Scientist: Our target is a LuxR family transcriptional regulator from Klebsiella, possibly just one domain of it.

Its sequence is MVILIFPFSQHRVSGEGAYARNKLQALSEQEIIVLRHLLEGASNFHIAAKMDISSKTVSTYKSRLMKKLNCQTLVELIGFANKFRIDESFISD

The starting minibinder, 66 residues long, is PSPSELRAEAIRMFRIMFMLIEARIRFRIRAAKARGAPPSEVRRLERKLARVQTRYEAKLARMEAQ

In silico complex, binder last:
């Protein structure tokens, strides 16, 4: 079956989930990579090493993605990620 | 947008959402190891990661096979 807009109906449960997905679409590729590492628990130093960029550049990407997602703390960033239902409901099909 | 462009965007978003899920599970594994959690707890999380990765690959393949 061809799914043209969203791969699975279970991702359309909540209006906040759709709003969060729209914000995620605004991130650049580098900002998404930094977001992934932040959610893995990596420090700015570790992220800089993995991406082969300066810690200052990591801080810039981090600041930009946090602003785009309207988050000021790591706790808020984790909360944003939960709005995708990216835990049990996403993996259960 | 064309049908192929809509599919590509859906696949991109699916891959990003999976990357975030994977990152959270990997964090939980690392944190459990750092606090000396029982080996059974770590193994449970590792099995969850494998299941999520397997489900991701299967769903991605279905999305790409239109």
């Amino acid at each position: 079956m061809v799914i043209l807009i969203f791969p699975f109906s279970q991702h359309r449960v909540s209006g906040e989930g759709a709003y969060a997905r729209n914000k995620l679409q605004a991130l650049s590729e580098q900002e998404i990579i930094v977001l992934r590492h932040l959610l893995e628990g990596a420090s700015n130093f570790h992220i800089a090493a993995k991406m082969d960029i300066s810690s200052k550049t990591v801080s810039t990407y981090k600041s930009r993605l946090m602003k785009k997602l309207n988050c000021q703390t790591l706790v808020e960033l984790i909360g944003f990620a939960n709005k995708f239902r990216i835990d049990e409901s996403f993996i259960s099909d | 947008p064309s049908p192929s462009e809509l599919r590509a965007e859906a696949i991109r978003m699916f891959r990003i959402m999976f990357m975030l899920i994977e990152a959270r599970i990997r964090f939980r594994i690392r944190a459990a190891k750092a606090r000396g959690a029982p080996p059974s707890e770590v193994r449970r999380l590792e099995r969850k990661l494998a299941r999520v990765q397997t489900r991701y690959e299967a769903k991605l393949a279905r999305m790409e096979a239109q």

What is the site like?

Colleague: Mostly helical, with hydrophobic target residues such as L24, I32, L39 and F90 alongside polar Q25, E29 and E40. All structures and binding effects here are computed, not measured.

Scientist: Is binding preserved, improved or reduced by mutating the binder from I to M at position 16?

Colleague: Reduced, in the prediction. I16, in the first helix, rests against target L24 and I32, whereas the mutant cannot be placed reliably. That patch may prefer a compact, branched side chain.

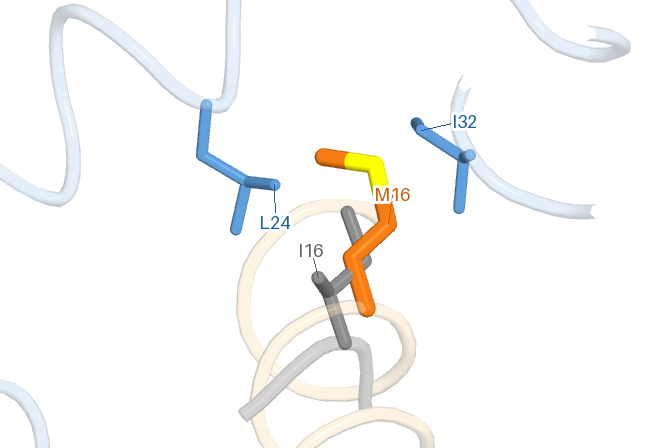
I to M at position 16, with the old side chain gray, the new one orange, and target L24 and I32 blue. Dashes in these pictures mark polar contacts in a single prediction; the discussion ignores those that don't recur across predictions.

Scientist: How does L to T at position 20 compare with the current lead, our starting design?

Colleague: It is predicted to bind about equally, so the lead stays. This first-helix leucine touches target L24, L35 and L39, and threonine keeps only L39. The contacts don't explain that tolerance.

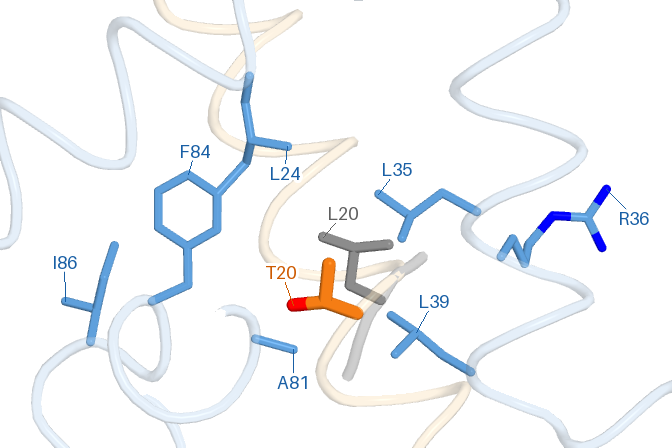
L to T at position 20, with target residues including L24, L35 and L39.

Scientist: Where does M to F at position 63 rank?

Colleague: Level with the current lead in predicted binding, so it isn't kept. This second-helix methionine has no lasting target contact. Phenylalanine reaches target P7, apparently to little effect.

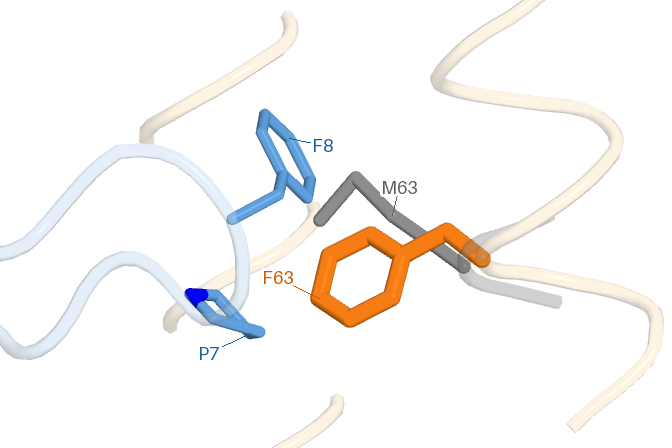
M to F at position 63, with target P7 and F8.

Scientist: Is the mutant with F to R at position 27 worse at binding?

Colleague: Yes, it is predicted to be worse. The first-helix ring lies against target E40 and G41, while arginine retains only E40. Binder R26 gains contact with target E40, but binder R24 loses its packing against target L39 and I78, and binder R55 its hydrogen bond to target I91.

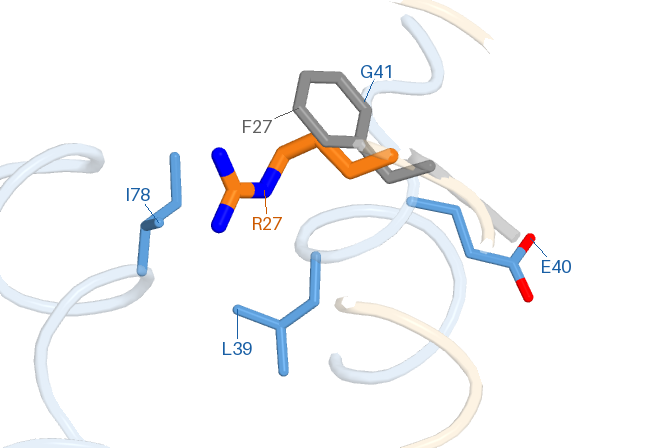
F to R at position 27, with target L39, E40, G41 and I78.

Scientist: Does F to L at position 27 make the association less stable?

Colleague: Yes, the modelled association is less stable. The binder shifts, and leucine meets target I78 instead of E40 and G41. Binder R24 finds new polar partners, but contacts with target L35 and L39 are lost. Hydrophobicity alone seems insufficient here.

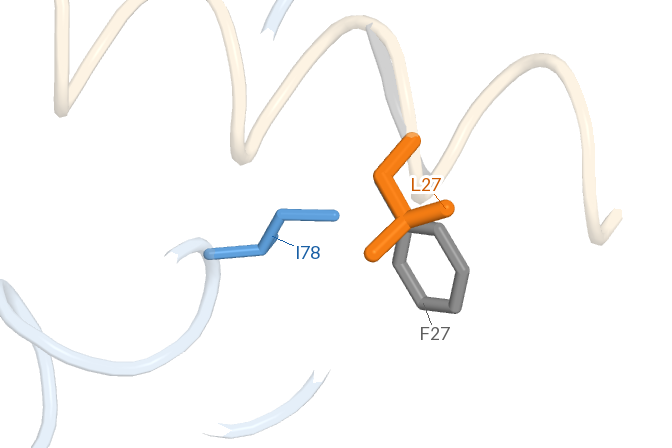
F to L at position 27, with target I78 and the old binder overlaid on the new pose.

Scientist: What happens to binding after E to S at position 9?

Colleague: Predicted binding improves, and this mutant becomes the current lead. Both first-helix residues only graze target Q25, and binder R55 loses its hydrogen bond to the backbone of target I91, so the contacts don't explain the gain.

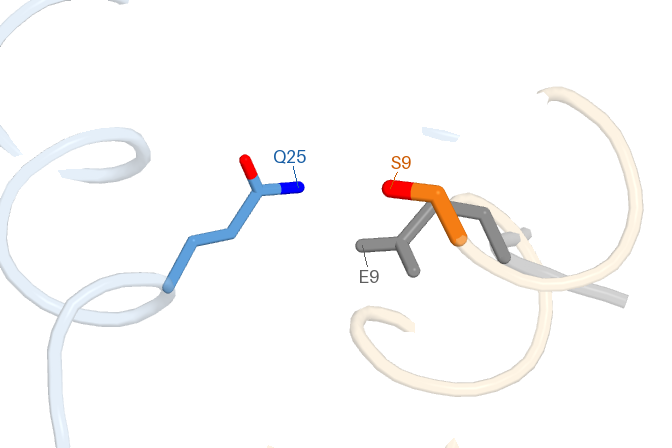
E to S at position 9, with target Q25.

Scientist: Describe how the mutant with F to W at position 18 binds.

Colleague: More weakly than the current lead, by prediction. This first-helix phenylalanine has no persistent partner, while tryptophan reaches target F90. However, binder R24 loses its hydrogen bond to the backbone of target L39, which may outweigh the added packing.

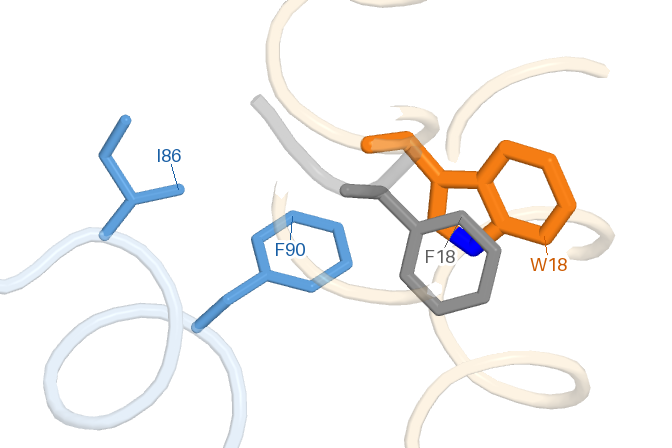
F to W at position 18, with target I86 and F90.

Scientist: How should M to Y at position 17 be ranked?

Colleague: Below the current lead in computed binding. Methionine, in the first helix, touches target R21 and F84. Tyrosine keeps F84 but trades R21 for F90. A flexible chain may fit here better than a rigid ring.

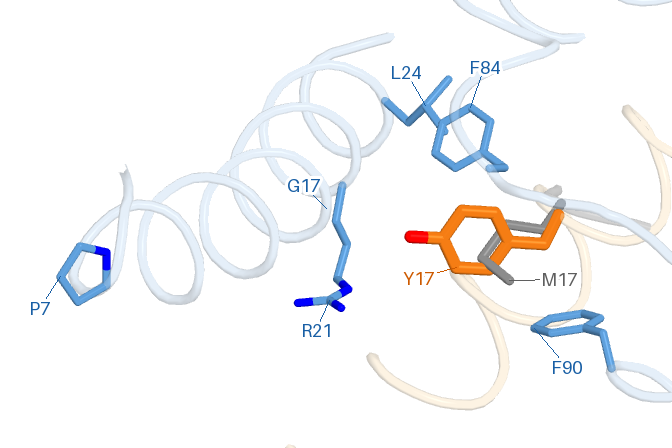
M to Y at position 17, with target residues including R21, F84 and F90.

Scientist: Is R to F at position 12 worse for binding?

Colleague: Yes, far worse in the prediction. This first-helix arginine forms a salt bridge with target E29 and a hydrogen bond to the backbone of target L27. Phenylalanine can make neither and only brushes target Q25 and I32. New packing elsewhere against target I91 apparently cannot compensate.

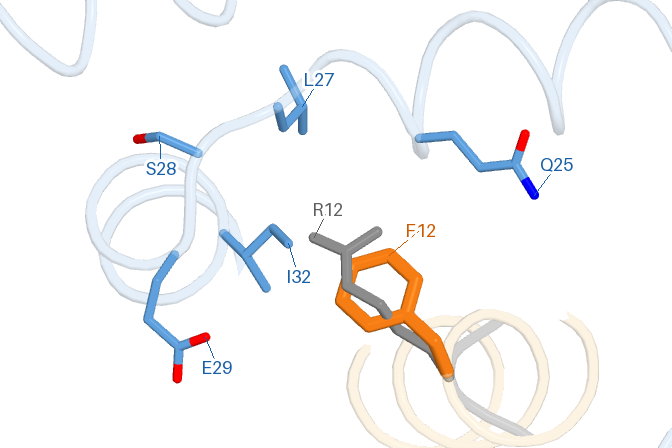
R to F at position 12, with target residues including Q25, L27, E29 and I32.

Scientist: Does M to L at position 13 preserve, improve or reduce binding?

Colleague: It improves predicted binding and joins S9 in the current lead. Both first-helix side chains nestle against target R21, L24 and Q25, but binder S9 and R12 now gain hydrogen bonds to target Q25. The less flexible leucine may seat this stretch better.

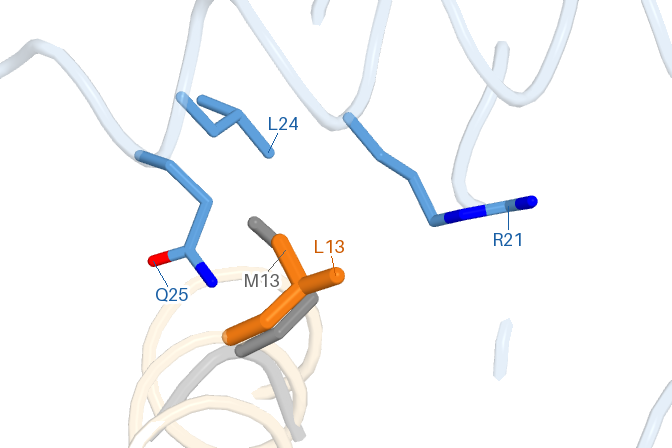
M to L at position 13, with target R21, L24 and Q25.

Scientist: How does R to M at position 24 compare with that lead?

Colleague: It is expected to bind more weakly. Arginine, on the first helix, lies along target L39 and I78 and hydrogen bonds to the L39 backbone. Methionine moves to target A81 and N82, and its side chain cannot donate that bond, which probably contributes.

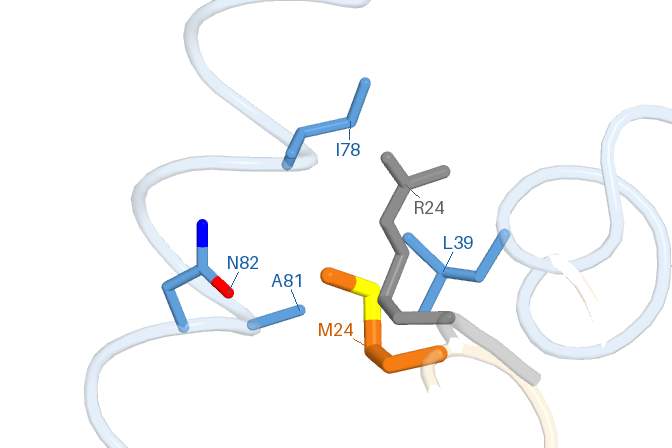
R to M at position 24, with target L39, I78, A81 and N82.

Scientist: Where does F to R at position 27 rank when made on this lead?

Colleague: Far below it in predicted binding. The binder shifts, exchanging the ring's contacts with target E40 and G41 for arginine's hydrogen bonds to the backbone of target L38 and L39. Binder R24 loses its hold on target L39. Every replacement tried for F27 disturbs that contact, suggesting the ring helps keep R24 in place.

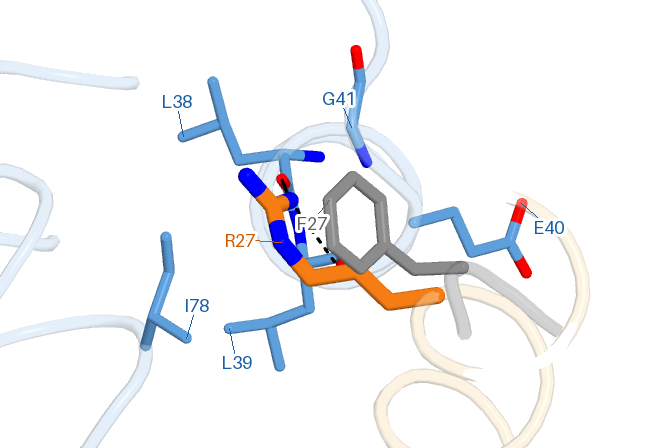
F to R at position 27, with target L38, L39, E40, G41 and I78.

Scientist: Does R to V at position 12 destabilize the association?

Colleague: Yes, it is computed to be far less stable, and no dependable bound arrangement emerges. Arginine bonds to target Q25, L27 and E29. Valine, like phenylalanine, lacks the charge and side-chain donors, the likely reason both fare badly.

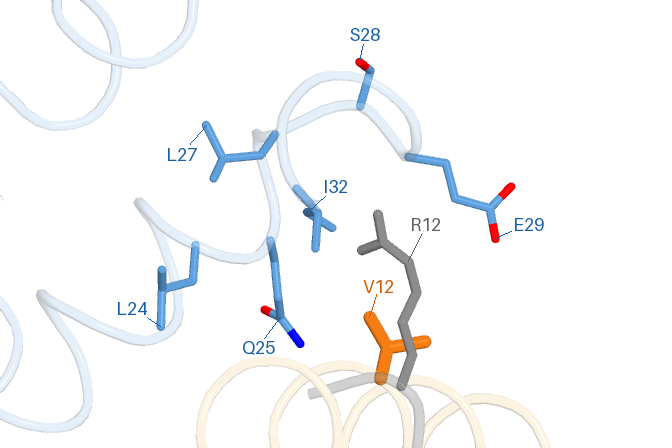
R to V at position 12, with target residues including Q25, L27 and E29.

Scientist: Is binding preserved following M to D at position 19?

Colleague: No, it is predicted to be reduced. This first-helix methionine spans target I32 and R36. Aspartate touches only R36, with no salt bridge despite the opposite charge. Losing hydrophobic cover over target I32 is a plausible cost.

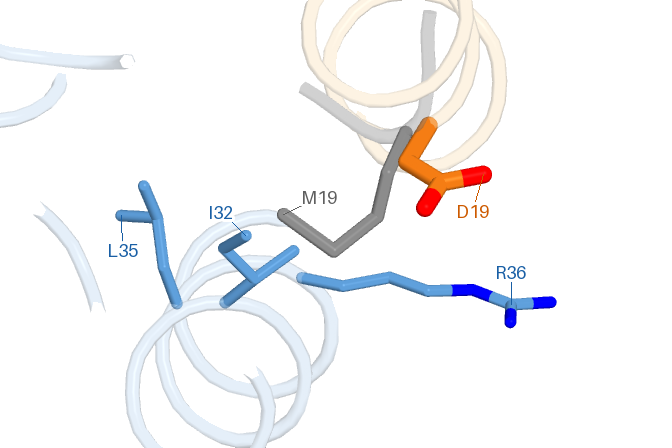
M to D at position 19, with target I32, L35 and R36.

Scientist: Describe the binding with I to V at position 21.

Colleague: It is modelled as tighter, so this mutant becomes the current lead. Isoleucine, in the first helix, contacts target I86, while valine meets target F84, E88 and F90. On the second helix, binder K48 gains a salt bridge to target E88, and binder K59 a hydrogen bond to the backbone of target F90. The smaller side chain may allow a closer fit, although binder R28 now approaches the similarly charged target R85.

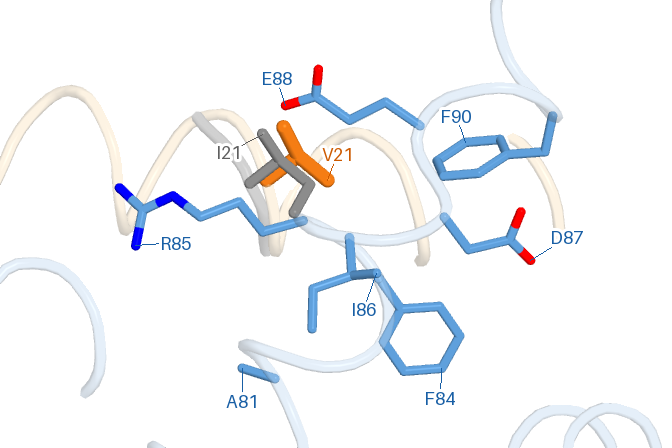
I to V at position 21, with target residues including F84, I86, E88 and F90.

Scientist: How does V to N at position 21 rank?

Colleague: Below the current lead in predicted binding, so valine stays. Asparagine trades valine's packing for contact with target R85 and I86 and hydrogen bonds to the backbone of target F84 and I86. Those bonds from binder K48 and K59 disappear, although binder R51 picks up target E88. A small nonpolar residue seems to suit this spot better.

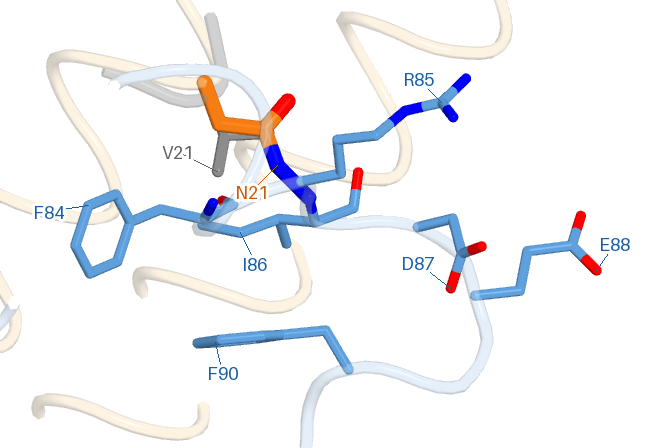
V to N at position 21, with target residues including F84, R85, I86 and E88.

Scientist: Which design is best overall?

Colleague: The one combining E to S at position 9, M to L at position 13 and I to V at position 21. It is predicted to bind far better than the start, with a confidently modelled interface.

Its sequence is PSPSELRASAIRLFRIMFMLVEARIRFRIRAAKARGAPPSEVRRLERKLARVQTRYEAKLARMEAQ

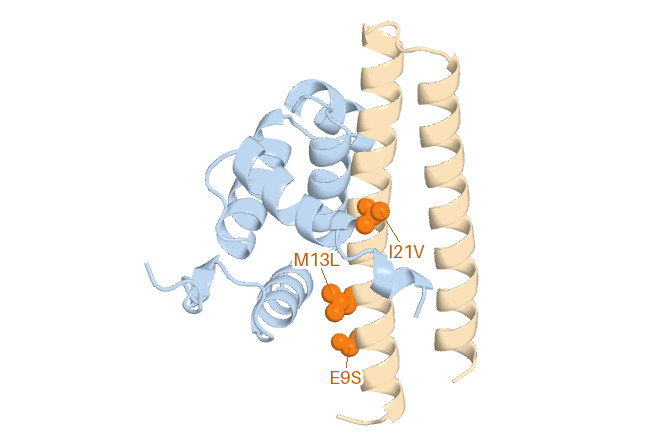
The final complex, with the target pale blue, the binder pale orange, and side chains that differ from the start as orange spheres.

Scientist: So what does this target want from a binder?

Colleague: The predictions favor a first helix with a hydrophobic face and well-placed arginines. Binder R12 pairs with target E29 and nearby backbone, while binder R24 holds target L39, apparently helped by the ring of binder F27. Between them, the favored binder residues are branched L13 and I16, flexible M17 and M19, and small V21. Serine is preferred to glutamate at position 9, while position 20 tolerates threonine and position 63 phenylalanine.

The predictions argue most strongly against a hydrophobic residue at position 12 or arginine at 27. They also disfavor methionine at 16 or 24, leucine at 27, bulkier aromatics at 17 and 18, and polar replacements at 19 and 21. A new contact is not enough by itself, since several mutants gain one while giving up others and are expected to bind more weakly.